Antibody variants against an XRE family transcriptional regulator

Target, an XRE family transcriptional regulator from Actinomycetes: MTDLAMRPLGRAAHKASVESASPAIVARLQEVLGRDVVAIITGKTPRQVSRWISGDATPPLGEQRLLRDTFQVVELLAEVDPDEVVRAWFIGMNPQLEDAAPAEVIAEGRVRDVMAAARAFVNAG

Starting antibody Fv: VH: QVQLQQSGPRLVRPSQTLSLTCAISGDSVSSGFVSWNWIRQSPSRGLEWLGYTEYSEEWNNDYAVSVKSRITVNPDTSRNQFTLQLNSVTPEDTALYYCARGRKIIPFGYWGQGTLVTVSS VL: QSALTQPASVSGSPGQSITISCTGTSSDIGGYDNVSWYQQHPDKAPKVLLYYVSYRPSGVSSRFSGSKSGNTASLTISGLQAEDQADYHCSSVLDNGKYVFGGGTKLTVL

Backbone model:
């Protein structure tokens, strides 16, 4: 994937994440990362994540931001890699992130650091 | 690079308080979303998680049921360290004590060097 | 608050594959993927070998692999080497957020 081709795809992924409904975003995140990881990112239980997907509950504003930020990273990676590689990236120890998993770093609120690491991963591969 | 350096006495008498310190470098004890743990190891019980302190908007603690009535884990932000206090020790508390940093996905990734504590008269 | 069950010892010859089991309950291994494995050489602190059932930290050989089925997690070491002689501990998180360890397994390389 060339850098030029990735830029238009990255813009499309960003736009989709801003315009997507919260249940659809959480469902996509659960498909890629699993319910337990989404729960870790948002500091909630797996049951609460399921309620967001079914529409029985709405994520609080702070968690909505975390979910949208995570979605942007996932969709950036998914433009060039299959979902199982994206999941492995989120769980894997990352040297750019002080050996933390990207999912842990997003949970901390450091989305800019994670996005930079994701862009580095896409550009290297 | 995160490093954990332990200190404290190696001999404690029964009924006294065991106190150990874990100094942190390469990270902050008040970093969000990590836990600062104590784990001990004995031949009869293997590895045994004792408890942690962590900062998430406020300081929170959790402790193993087996020691909950006797244990306290405290942060010290000014010295960038955390401590274990285990009250009313008996010879059953003789063990190799470790401090460790935990995360939610990559759990105990960094360990101190260990401190062998003997509880004896 | 149940202890995780591991065999006390296992052995294998260089080049062979061996598997160490770790059995819990639906309240830990069966219910969550926060299963980790630690390698511990004599007089050393434990070192993370696997986490989240099957993921390897940087620097851990691909000869170490992990899996889970029901209430049992498994560590497999392929291409056994002399340096693999160590104690191996599994760990999980209970429903209440507390950590538990298995009793440990001594691996002898013959």

The site is largely helical, combining hydrophobic target residues (V37, I40, I91, M93) with acidic ones (D36, E104, E108). Antibody residues are labelled heavy or light, unlabelled residues are the target's, and numbering runs sequentially along each chain. All complexes here are computed models, and the binding outcomes are predicted from them, not measured. Each step starts from the baseline, the best design so far.

Q: What does heavy R103->G + heavy I106->E do? The arginine forms salt bridges with E104 and E108, and the isoleucine rests against M93, A100 and E104.

A: The variant is a far poorer predicted binder, with no reliable pose. Removing a positive charge and adding a negative one probably suits this acidic patch badly, though the two effects cannot be separated.

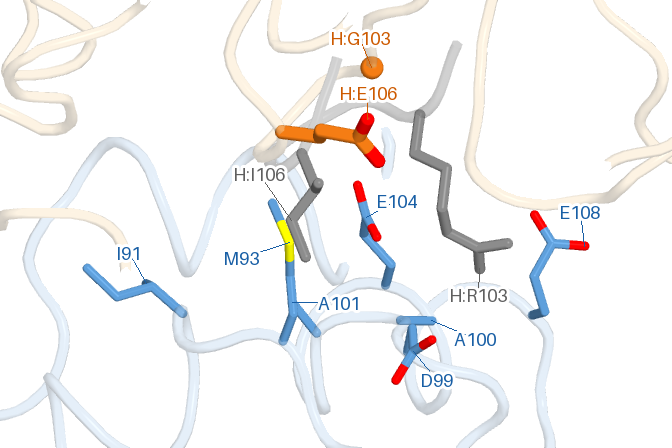
Heavy R103->G + heavy I106->E near M93, E104 and E108, with old side chains gray, new ones orange and target residues blue. Each close-up shows one of several predicted models, with close polar atoms joined by dashes; the text counts only contacts that most of the models share.

Q: What about heavy K104->Y + light Y52->N? The lysine contacts I40, and the tyrosine V37 and I91.

A: This is a much poorer predicted binder that cannot be placed with confidence. Lost hydrophobic contact on the light chain or added bulk on the heavy could be responsible.

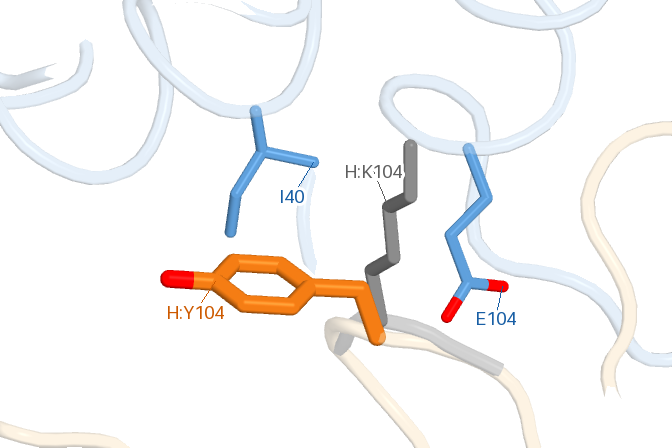
Heavy K104->Y near I40 and E104, with the variant laid onto the baseline's pose.

Q: Heavy F33 lies against A107 and E108. What follows from heavy F33->H?

A: Predicted binding is about the same, so the baseline stays. Histidine hydrogen-bonds to E108 but leaves A107, perhaps an even trade. Elsewhere, light D33 gains a salt bridge with R87.

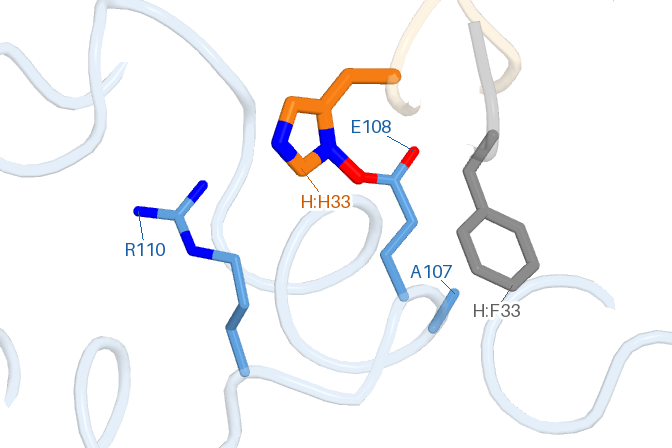
Heavy F33->H beside A107, E108 and R110.

Q: Heavy I105, in CDR-H3, touches I40 and E104, with a backbone hydrogen bond to the latter. How does heavy I105->L fare?

A: It gives a better predicted binder and becomes the baseline. Leucine touches the same two residues, though this model lacks the hydrogen bond. Branching farther from the backbone may fit the surface more comfortably.

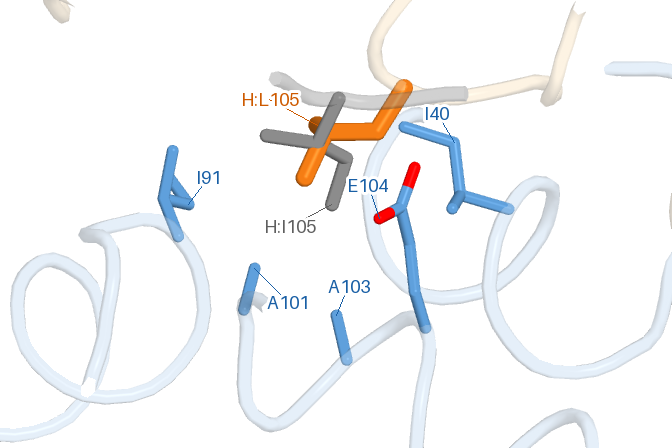
Heavy I105->L among I40, I91 and E104.

Q: What happens with light G31->V, where the glycine makes a backbone hydrogen bond to R35?

A: The prediction hardly moves, and glycine stays. Valine has no lasting target contact, but a new hydrogen bond from light Y52 to D36 may compensate.

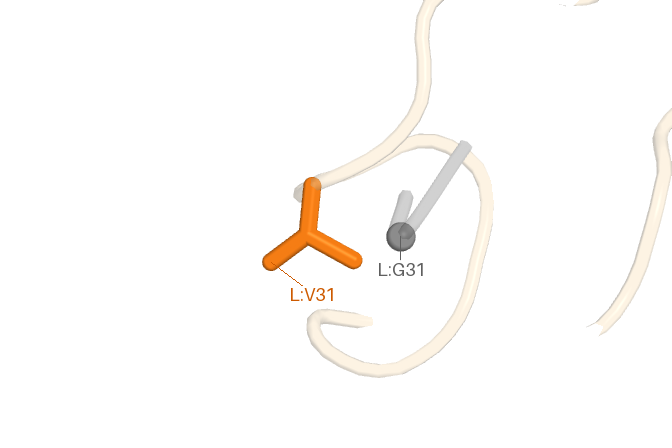
Light G31->V, with no target residue close enough to draw.

Q: Light N34, in CDR-L1, only grazes D36. What does light N34->D do?

A: The result is a far poorer predicted binder. Aspartate holds no steady contact, and its charge is plausibly repelled by D36, which already has light D33 nearby.

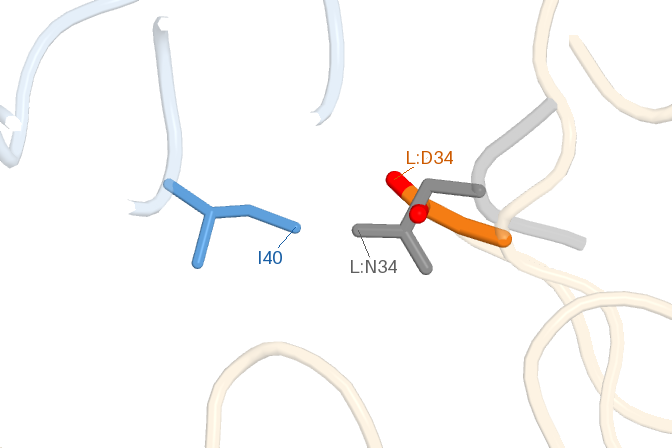
Light N34->D near I40.

Q: And light N34->Y, starting from the same marginal contact with D36?

A: This is a far better predicted binder and the new baseline. Tyrosine hydrogen-bonds to the backbone of D36 and lies against D36, I40 and P46. Its ring probably covers surface that asparagine cannot reach.

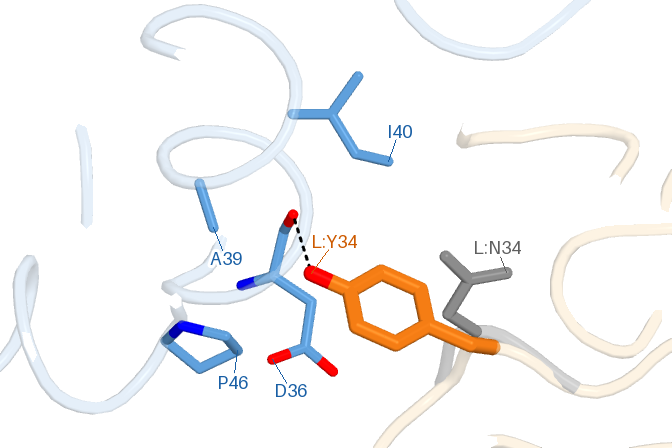
Light N34->Y with D36, A39, I40 and P46.

Q: Heavy L105 now touches I40 and E104 and makes the backbone hydrogen bond to E104. What does heavy L105->I do in this setting?

A: A poorer predicted binder results, so leucine stays. Isoleucine keeps those contacts and adds A101, and heavy I106 gains packing, but light Y32, Y34 and Y55 lose R35, P46 and G92 respectively. The shape here may influence how the light chain sits.

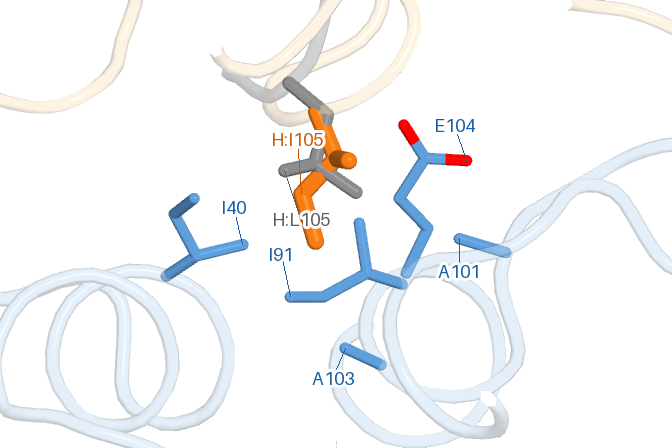
Heavy L105->I among I40, A101 and E104.

Q: Light D95, in CDR-L3, just brushes R47. How does light D95->Y fare?

A: It makes a poorer predicted binder. Tyrosine finds no stable partner, and light-chain contacts with R35, G92 and D99 disappear. The aspartate may offer a loose electrostatic attraction to R47.

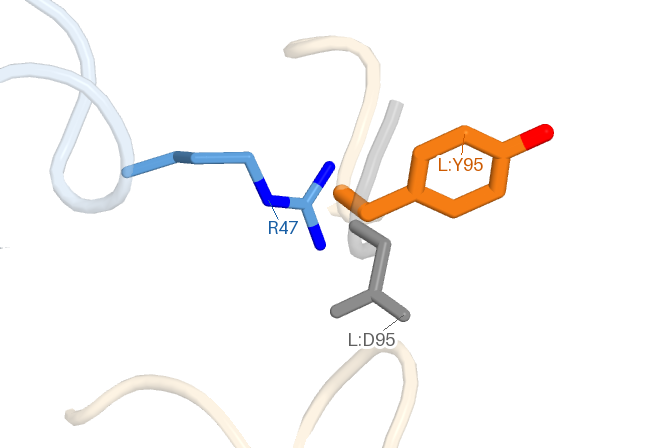
Light D95->Y near R47.

Q: What comes of heavy L105->Y, replacing the leucine that meets I40 and E104?

A: The variant is a much poorer predicted binder. Tyrosine contacts I40 and P46, giving up both packing and the backbone hydrogen bond at E104, while heavy K104 loses I40. The ring seems too large for leucine's place.

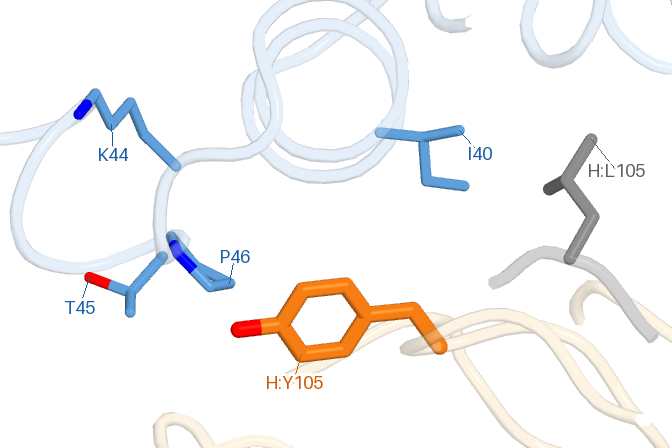
Heavy L105->Y near I40 and P46, with the old binder laid onto the new pose.

Q: Heavy K104 leans on I40. What does heavy K104->R change?

A: Predicted binding stays level, and lysine is kept. Arginine also leans on I40 and adds a hydrogen bond to its backbone, while light-chain contacts with G92 and D99 drop away. Either long, positive side chain appears to serve.

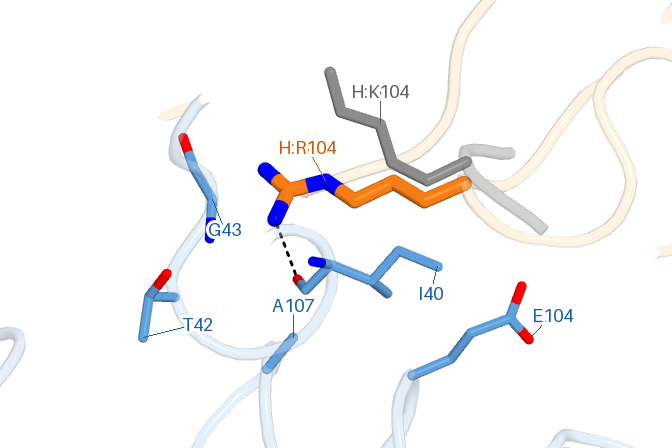
Heavy K104->R near I40, G43 and E104.

Q: What about heavy F33->Y, adding a hydroxyl to the ring that contacts A107 and E108?

A: It is a comparable predicted binder and is not carried forward. Tyrosine only skims A107, suggesting that close packing here contributes little.

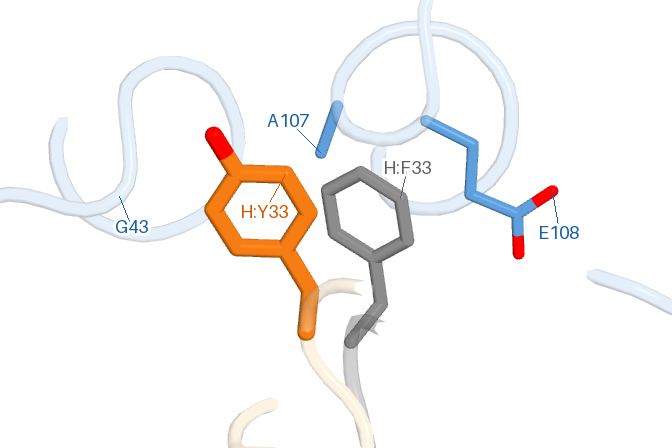
Heavy F33->Y with G43, A107 and E108.

Q: Light Y32 touches R35 and P46, and light Y55 covers A88, I91 and G92. What follows from light Y32->L + light Y55->L?

A: Together they make a far poorer predicted binder. Light L32 keeps only P46 and light L55 only I91, and nearby hydrogen bonds rearrange. Leucine probably covers less surface than the broad rings, though neither replacement is tested alone.

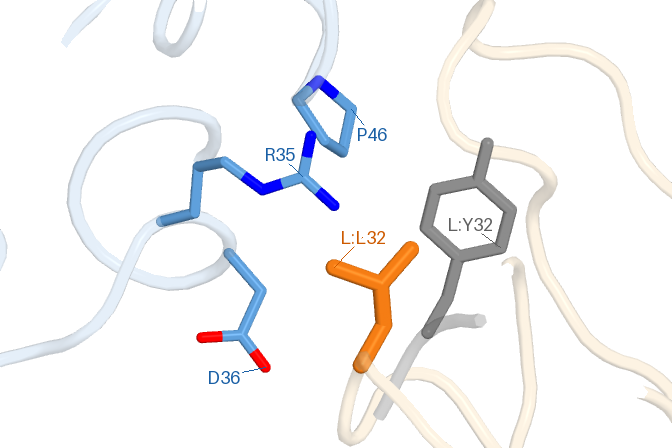
Light Y32->L beside R35, D36 and P46.

Q: Heavy R103 sits against E104 and pairs its charge with E104 and E108. How does heavy R103->V fare?

A: It yields a far poorer predicted binder. Valine still touches E104, but both salt bridges are gone. A nonpolar group is likely a poor neighbor for these carboxylates.

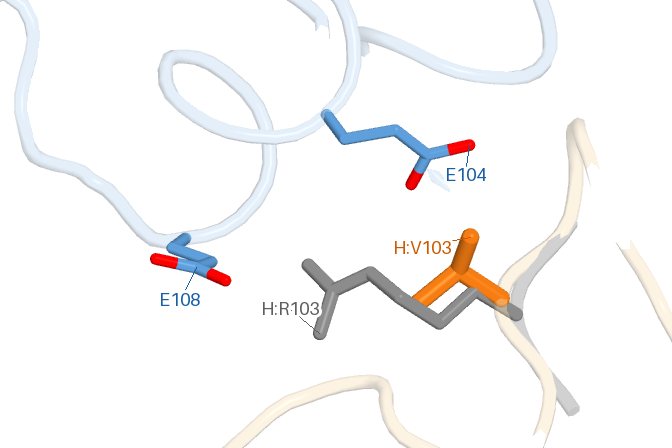
Heavy R103->V beside E104 and E108.

Q: And heavy R103->T, replacing the same partner of E104 and E108?

A: The prediction is essentially unchanged, and arginine stays. Threonine is about valine's size but hydrogen-bonds to E104 as well as touching it. This suggests that a polar partner for E104 matters more than the charge itself.

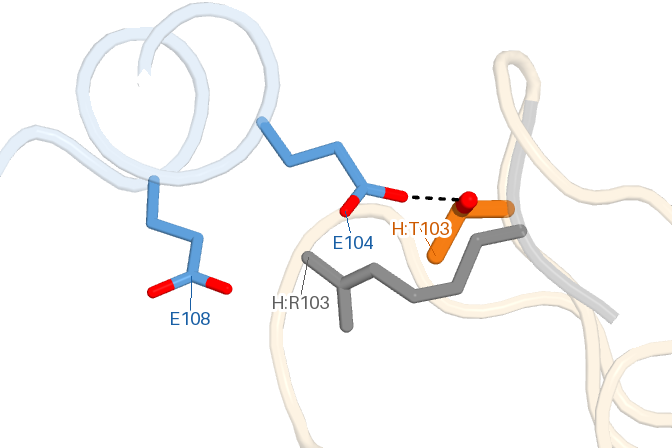
Heavy R103->T beside E104 and E108.

Q: What does heavy S31->R + light L94->D do, when neither original residue has a steady target contact?

A: The pair gives a better predicted binder and becomes the baseline. Neither new residue makes steady contact either, and contacts with A107, G92 and D99 are lost elsewhere. The contacts do not explain the gain, and neither replacement can be credited alone.

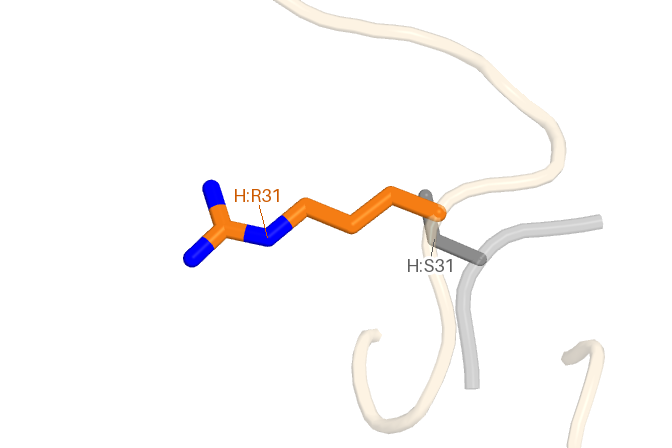
Heavy S31->R, with no target residue close enough to draw.

Q: Light Y34 contacts D36, I40 and P46 and hydrogen-bonds to the D36 backbone. What happens with light Y34->S?

A: This is a much poorer predicted binder. Serine scarcely reaches D36, so a hydroxyl apparently does little here without the ring's length and surface.

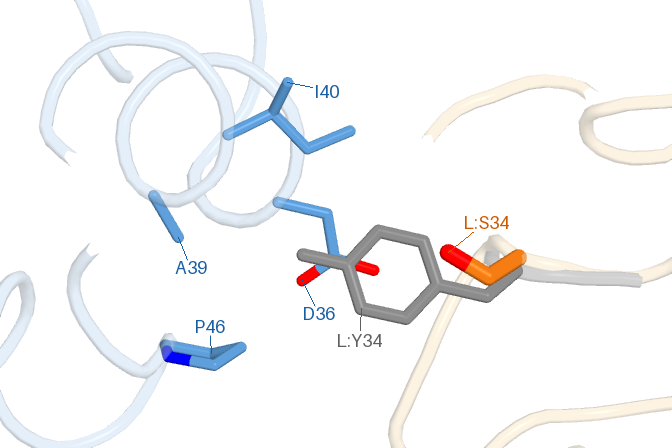
Light Y34->S with D36, A39, I40 and P46.

The best design overall carries heavy S31->R + heavy I105->L + light N34->Y + light L94->D. It is a far better predicted binder than the start, with a confidently modelled interface.

Its sequence: VH: QVQLQQSGPRLVRPSQTLSLTCAISGDSVSRGFVSWNWIRQSPSRGLEWLGYTEYSEEWNNDYAVSVKSRITVNPDTSRNQFTLQLNSVTPEDTALYYCARGRKLIPFGYWGQGTLVTVSS VL: QSALTQPASVSGSPGQSITISCTGTSSDIGGYDYVSWYQQHPDKAPKVLLYYVSYRPSGVSSRFSGSKSGNTASLTISGLQAEDQADYHCSSVDDNGKYVFGGGTKLTVL

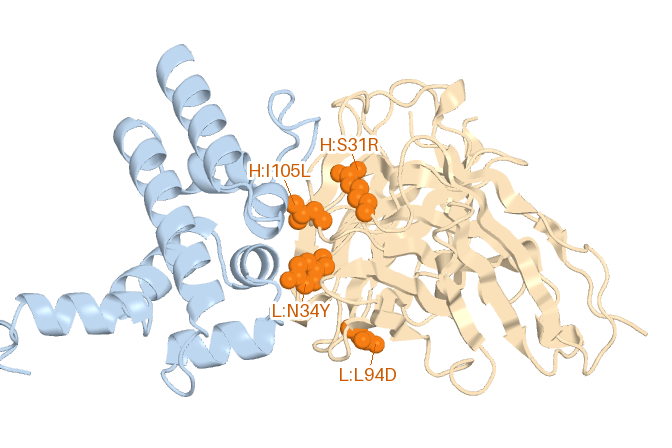
The final complex, with the target pale blue, the antibody pale orange and side chains that differ from the start as orange spheres.

The predictions favor a binder that meets I40 from both chains: tyrosine at light 34, reaching P46 and the D36 backbone, and leucine at heavy 105, spanning I40, I91 and E104. At heavy 103 they favor a polar partner for E104, either arginine or threonine. Light Y32 against R35 and P46, and light Y52 and Y55 around I91, appear worth keeping, although that evidence comes from paired replacements. Heavy R31 and light D94 are favored as a pair, for reasons unknown. Heavy 33 tolerates histidine or tyrosine, heavy 104 arginine, and light 31 valine.

The predictions disfavor short or acidic side chains at light 34, isoleucine and especially tyrosine at heavy 105, valine at heavy 103, and tyrosine in place of light D95.